Client: The target is an ArsR family transcriptional regulator from Thermofilum pendens, with this sequence: MEPADRLKVLEEVFPESRKSIRVLSLFLSNPHESFTKYMVEKLAAVNKAGDVLERLTSLGILCLVDENPRAYRLNTDNVLVRKLLRLLEQL

The starting minibinder is: QPPPSPEAFSAESIRSRRQARKFLREARDEFQPVRKEIEKIAKALKKSKSPSGRRKRKRLQRKAELALLRLIAALADKLEEAQ

Folding the sequences together gives this model.
């Protein structure tokens, strides 16, 4: 089962957080890849991902790794991120 | 590459979509205060319409996402504990 598919259950349980879960699922499924806002919106099937990306970066879940355009990657040094990756391995 | 373990088998039994939904719902109820906080913030976000609401809304969204992340991490810990 793909890691992104495993997180679909969280969307069903927490529908009020669907956009954030979809964006997070993309990065957790691709922990070493970088994505721009445009790529995130296409690949995670969400609209207007800018605010979610900046919030996750301010929380230390993502890292900004490029500018012009801004590109983000999962912060694999973060304790919460490591716990989330372990969850996907178990699901 | 470690060999298969009893924990891996137990984790697989939880991986079924129906069982995973049930587990997460039960754990969600256990973490009811965090769930209530997320719902309260979501309601506040719907009602925010002031010119200064953008800054408050961003702060509320940040708090909601952190609460969600902490809840998910706690669920991961319970999954490991159940093995």
């Amino acid at each position: 089962m793909e890691p992104a598919d495993r997180l679909k259950v969280l969307e069903e349980v927490f529908p009020e957080s669907r956009k954030s879960i979809r964006v997070l699922s993309l990065f957790l499924s691709n922990p070493h890849e970088s994505f721009t806002k445009y790529m995130v919106e296409k690949l995670a099937a969400v609209n207007k991902a800018g605010d979610v990306l900046e919030r996750l970066t301010s929380l230390g879940i993502l890292c900004l790794v490029d500018e012009n355009p801004r590109a983000y990657r999962l912060n694999t040094d973060n304790v919460l991120v490591r716990k989330l990756l372990r969850l996907l391995e178990q699901l | 590459q470690p060999p298969p373990s009893p924990e891996a088998f137990s984790a697989e039994s939880i991986r079924s979509r129906r069982q995973a939904r049930k587990f997460l719902r039960e754990a969600r109820d256990e973490f009811q205060p965090v769930r209530k906080e997320i719902e309260k913030i979501a309601k506040a976000l719907k009602k925010s319409k002031s010119p200064s609401g953008r800054r408050k809304r961003k702060r509320l969204q940040r708090k909601a996402e952190l609460a969600l992340l902490r809840l998910i991490a706690a669920l991961a810990d319970k999954l490991e504990e159940a093995q």

Consultant: All structures and binding outcomes here are computed, not measured.

Client: Is the L24F, A76D variant predicted to gain or lose affinity relative to the start?

Consultant: It loses predicted affinity. The swaps put an aromatic ring on the binder's first helix and a negative charge on its second. Neither design settles into a reliable pose, so contacts cannot explain the loss. The start remains the parent.

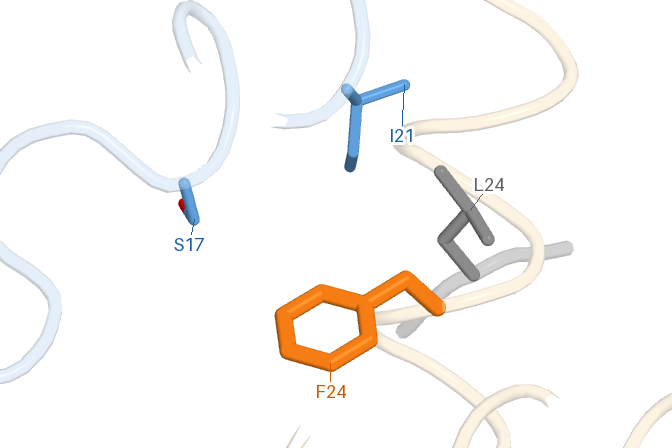
L24F with target S17 and I21; in close-ups, the old side chain is gray, the new one orange and the target's residues blue. Only one of the repeated predictions is pictured each time, with dashes for its possible hydrogen bonds; the text follows the consensus of the predictions, so the two can differ.

Client: After R28Q, E65N and A76M, does the binder bind more or less avidly in the model?

Consultant: Less avidly, it seems. Each helix gives up a charge, and position 76 takes a longer hydrophobic side chain. The binder's placement stays uncertain, leaving the cause unclear. The parent stands.

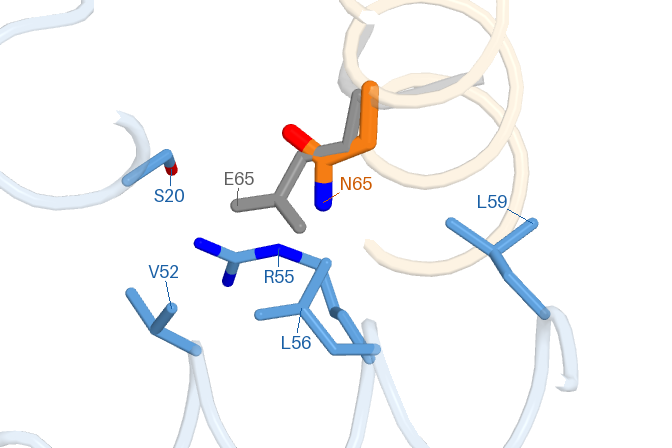
E65N with target S20, R55 and L59.

Client: Will E65K and Q83I let the binder engage the target more strongly?

Consultant: No, less strongly, by prediction. One reverses a charge on the second helix, and the other makes the binder's last residue hydrophobic. There is still no dependable pose to interpret, and neither is kept.

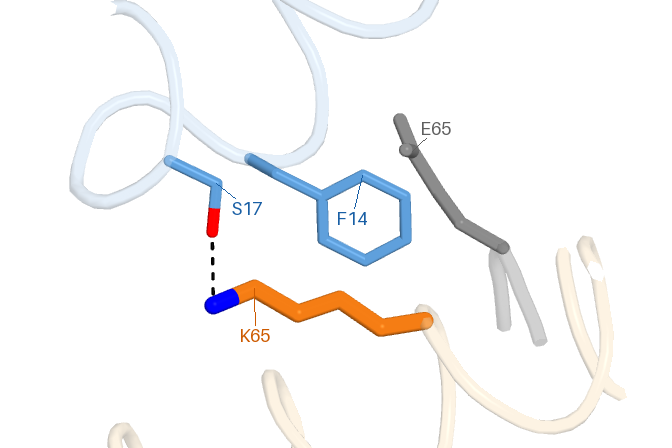
E65K with target F14 and S17, the old binder overlaid on the new pose.

Client: Does R28M with A76W gain or lose affinity?

Consultant: It is predicted to lose. Methionine on the first helix and tryptophan on the second offer more nonpolar surface, yet no clear binding arrangement emerges. Both are dropped.

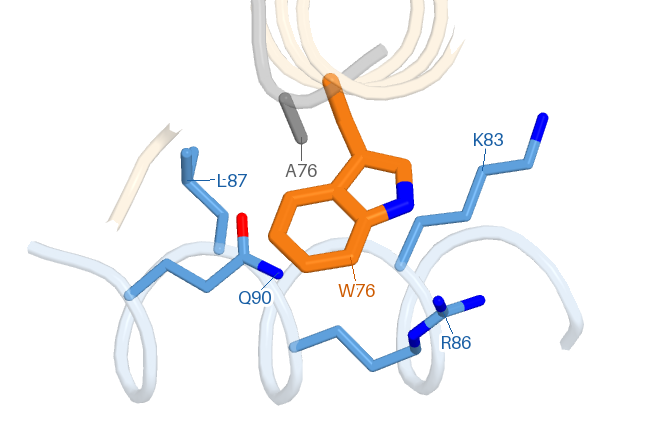
A76W with target K83, R86, L87 and Q90.

Client: After R62V, A73D and E80Y, is binding more or less avid?

Consultant: Less avid, in the model. These rearrange the second helix's charges, but the pose remains too uncertain to say why that hurts. The start is still the parent.

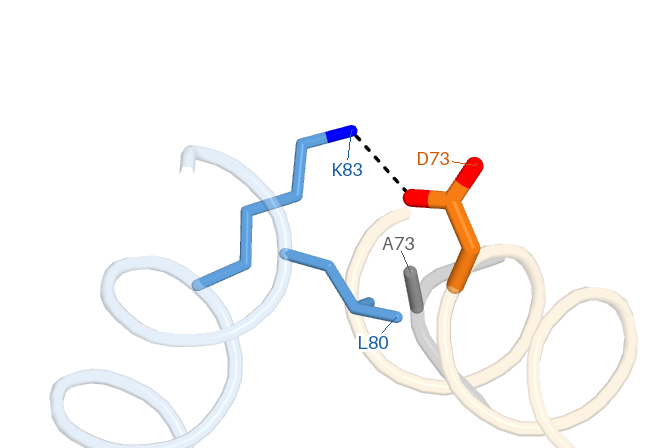
A73D with target L80 and K83.

Client: Will A20F and R62S strengthen engagement?

Consultant: Yes, predicted binding is far stronger, and a well-defined pose appears. The binder's F20, on the first helix, lies against target R6, V9 and L10, a largely nonpolar patch that a ring can cover better than alanine. Its S62, on the second helix, only grazes target R55 and L59, so removing arginine may relieve crowding or repulsion near R55. Either swap could be responsible, and both enter the new parent.

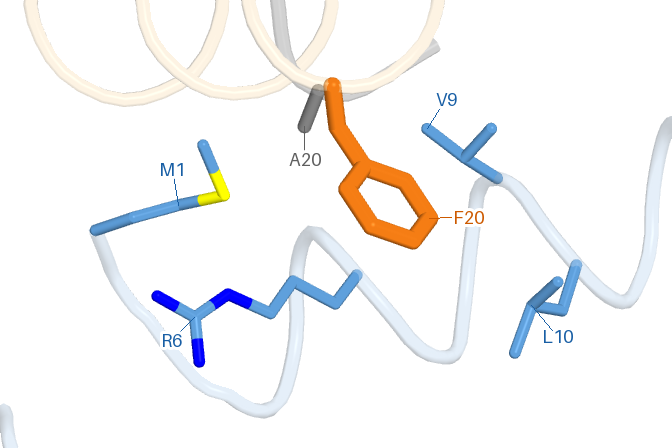
A20F with target M1, R6, V9 and L10.

Client: Does S16D with D77Q gain or lose affinity against that parent?

Consultant: It loses heavily in the prediction, and the pose becomes unreliable. The binder's S16 rests against target D5, so aspartate there would bring like charges together. Its D77 forms a salt bridge with target K83, which neutral glutamine cannot reproduce. Both are plausible causes, and neither swap stays.

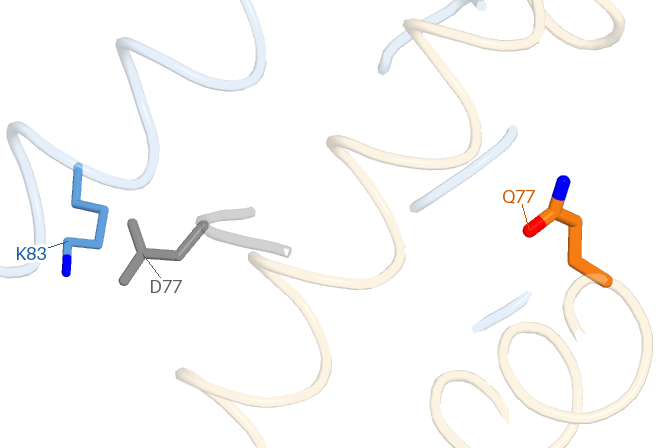
D77Q with target K83, the variant overlaid on the parent's pose.

Client: After S13K, S16N and V34I, all on the first helix, is binding more or less avid?

Consultant: Much less avid, the model suggests. The binder's S13 hydrogen-bonds to target D5, whereas K13 finds no lasting partner despite its complementary charge. N16 just brushes target M1 instead of lying against D5, and I34 lacks V34's faint contact with target F14.

Elsewhere, binder R17 loses its salt bridge to D5, and F20 leaves target L10. New contacts, including binder L24 with L10 and R25 with target V13, apparently cannot compensate for the weakened hold around D5. The parent is unchanged.

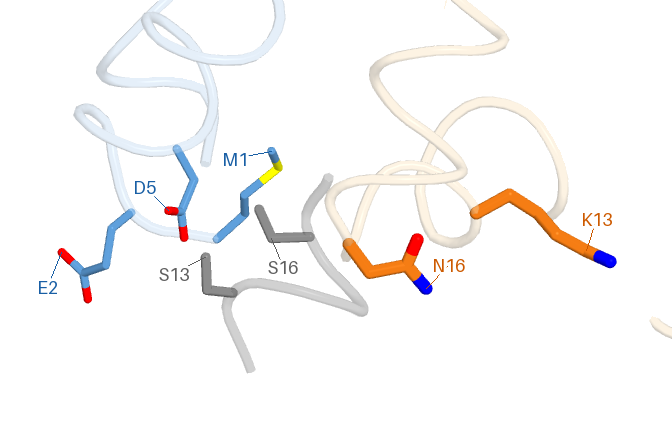
S16N and S13K with target M1, E2 and D5.

Client: Will Q61D and I72F, on the second helix, strengthen engagement?

Consultant: No, predicted binding weakens. The binder's D61 still touches target R55 but lacks glutamine's hydrogen bond, perhaps because it is shorter. F72 keeps isoleucine's contacts with target L10 and L84, adds F14 and I21, and gives up L87. Binder L24 and R28 gain contacts too, but S13, S16 and R17 lose contacts with target D5. The larger ring might shift the binder, though its effect isn't isolated. Both are discarded.

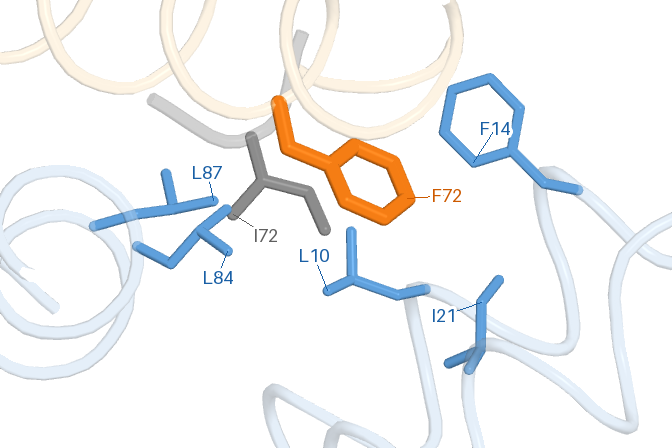
I72F with target L10, F14, I21, L84 and L87.

Client: Does the F31I, E65Q, A76N variant gain or lose affinity?

Consultant: It suffers a large predicted loss and has no trustworthy pose. In the parent, F31 lies against target V13 and F14, and A76 against target L87. E65 hydrogen-bonds to target S20 and forms a salt bridge with R55. Glutamine removes that charge pairing, and asparagine may fit poorly beside L87, but the effects can't be separated. None is kept.

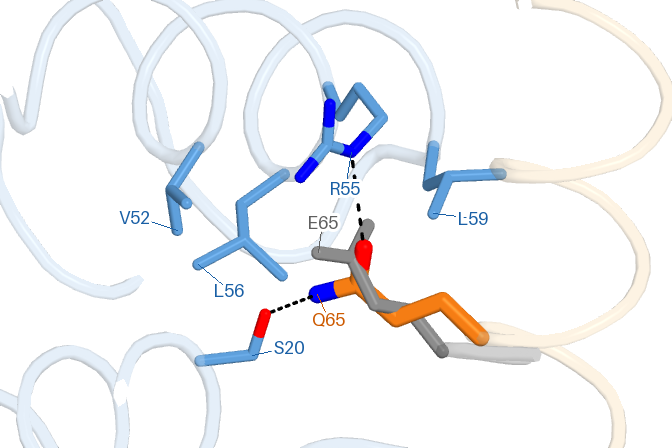
E65Q with target S20, R55 and L59.

Client: After S16N, E65D and A76S, is binding more or less avid?

Consultant: More avid, by prediction. The binder's N16 stays against target D5 and adds a hydrogen bond to it. D65 packs less than glutamate but preserves the hydrogen bond to target S20 and the salt bridge with R55. The small S76 still sits against target L87, while binder L69 loses contact with target L80.

The added hydrogen bond may help, but S16N also appears in an earlier losing variant, so the credit belongs to the combination. It becomes the parent.

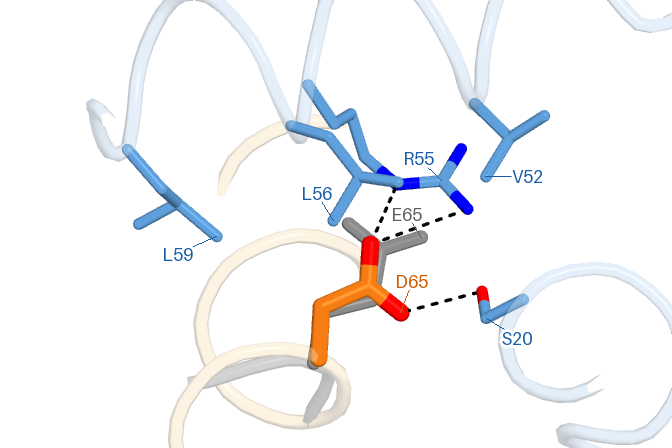
E65D with target S20, R55 and L59.

Client: Will S62K, L66I and L68R strengthen engagement?

Consultant: No, modelled binding is far weaker, with no reliable pose. The binder's L68 lies against target F14 and I21, nonpolar neighbors that probably suit arginine poorly. Lysine at 62 restores positive charge near target R55, and isoleucine reshapes the side chain at 66, which touches target L59. Any could contribute, and the parent stays.

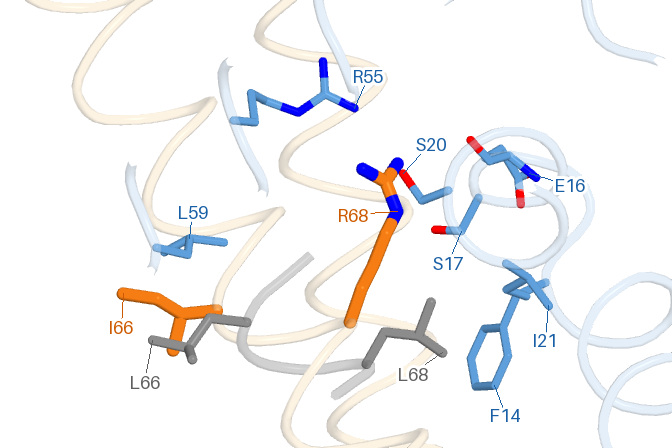
L68R and L66I with target F14, I21, R55 and L59, the variant overlaid on the parent's pose.

Client: Does F31G with L66N and A73L gain or lose affinity?

Consultant: It loses a great deal of predicted affinity, and the placement turns uncertain. Glycine removes the ring touching target V13 and F14 and may loosen the first helix. Asparagine puts a polar group beside target L59, and leucine adds bulk where A73 meets target K83. These are possible reasons only. All are dropped.

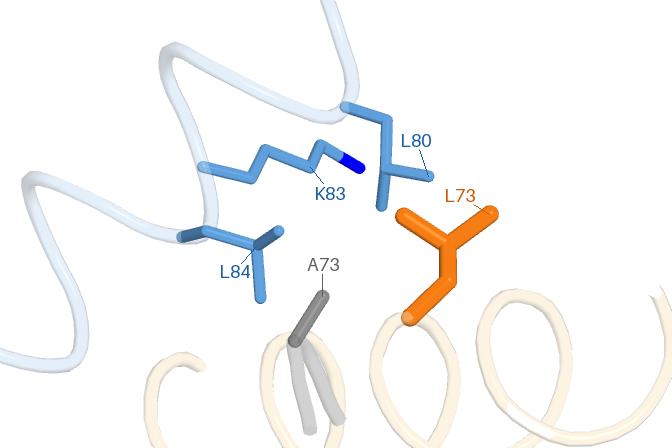
A73L with target L80, K83 and L84.

Client: After F31V and L79F, is binding more or less avid?

Consultant: More avid, according to the model. The binder's V31 only skims target V13 and F14, where phenylalanine fits closely. On the second helix, L79 hardly reaches target R6, but F79 settles against target Q90 and L91. Binder F20 and F23 now meet L91 too, and V34 packs against F14. The aromatic cluster around L91 may outweigh the contact lost at 31, or the smaller valine may help the binder settle. Both are carried forward.

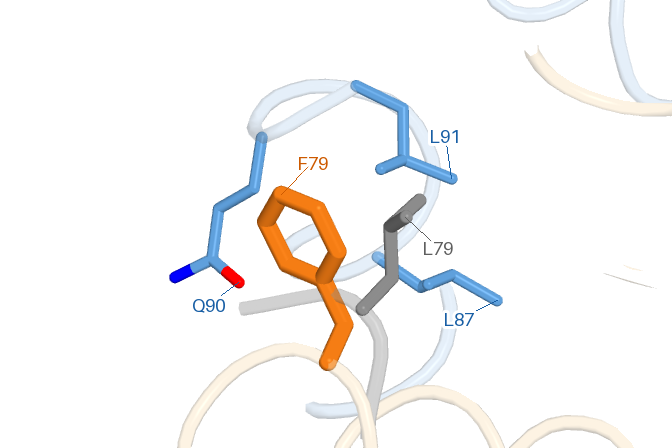
L79F with target L87, Q90 and L91, the old binder overlaid on the new pose.

Client: Will R21D, F23N and F79Y strengthen engagement?

Consultant: No, predicted binding falls sharply. The binder's D21 still touches target V9 but forfeits arginine's salt bridge with target E12, and N23 loses phenylalanine's contact with L91. Y79 retains target Q90 and L91 and adds L87. Binder S13 and R17 also lose their polar links to target D5. The first helix's losses seem the likelier cause, though tyrosine isn't tested alone. The parent stands.

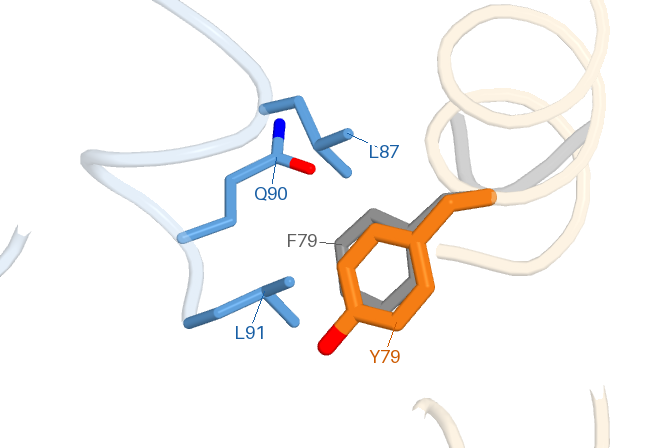
F79Y with target L87, Q90 and L91.

Client: Does V31F with R35W gain or lose affinity?

Consultant: It loses substantially in the prediction. The restored F31 makes no consistent target contact, while W35 lies against target V13 and F14, as arginine does. Binder L24 gains target L10, but F23 loses L91, V34 loses F14 and R17 loses K8. Large rings a helical turn apart may crowd each other and displace the helix, since F31 does reach the target in earlier designs with R35. Neither is kept.

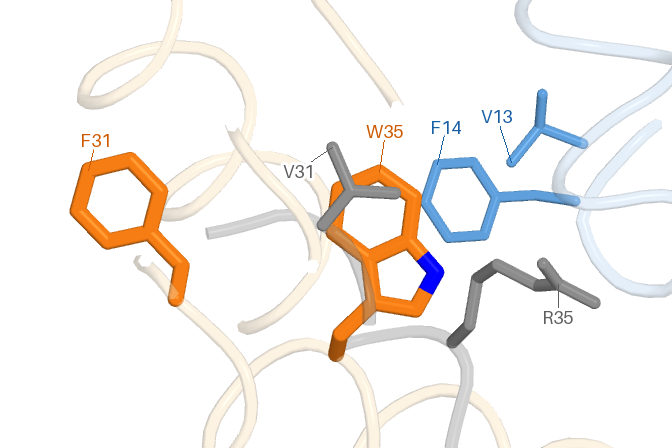
R35W and V31F with target V13 and F14.

Client: Which design is best overall?

Consultant: The one carrying S16N, A20F, F31V, R62S, E65D, A76S and L79F. It has a confident modelled interface and far better predicted binding than the start: QPPPSPEAFSAESIRNRRQFRKFLREARDEVQPVRKEIEKIAKALKKSKSPSGRRKRKRLQSKADLALLRLIAALSDKFEEAQ

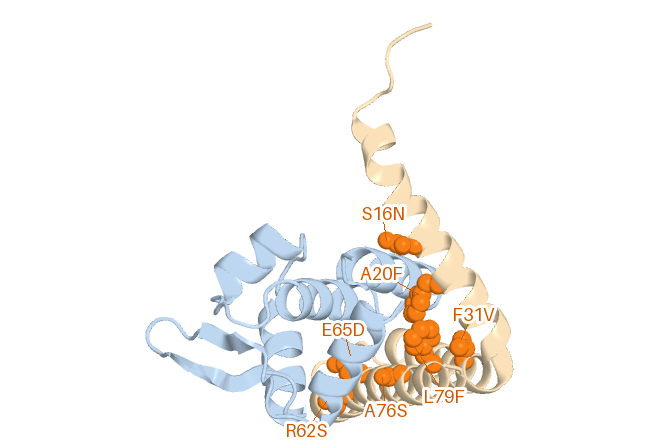
The final complex, with the target pale blue, the binder pale orange and side chains that differ from the start as orange spheres.

Client: What does this target want from a binder?

Consultant: The predictions favor a nonpolar center with matched polar groups around it. Binder F20 covers target V9, L10, L87 and L91, with F23 and F79 also meeting L91. Aliphatic side chains at binder 34, 38, 68 and 71 gather around target F14, while L66 meets L59, and L69 and I72 meet L84.

On the first helix, they favor neutral hydrogen-bond donors at 13 and 16 and arginine at 17, all near target D5, plus arginine at 21 for target E12. On the second, they favor glutamine at 61 and an acid at 65 for target R55, and acids at 77 and 80 for the target's K83 and R86 patch. Positions 62, 73 and 76 appear to suit small side chains.

Since the swaps come in groups, the cautions are inferences: avoid negative charge facing D5 or E12, positive charge at 62 or 68, neutralizing 65 or 77, and large rings at both 31 and 35. Be wary, too, of added packing that costs the polar links to D5.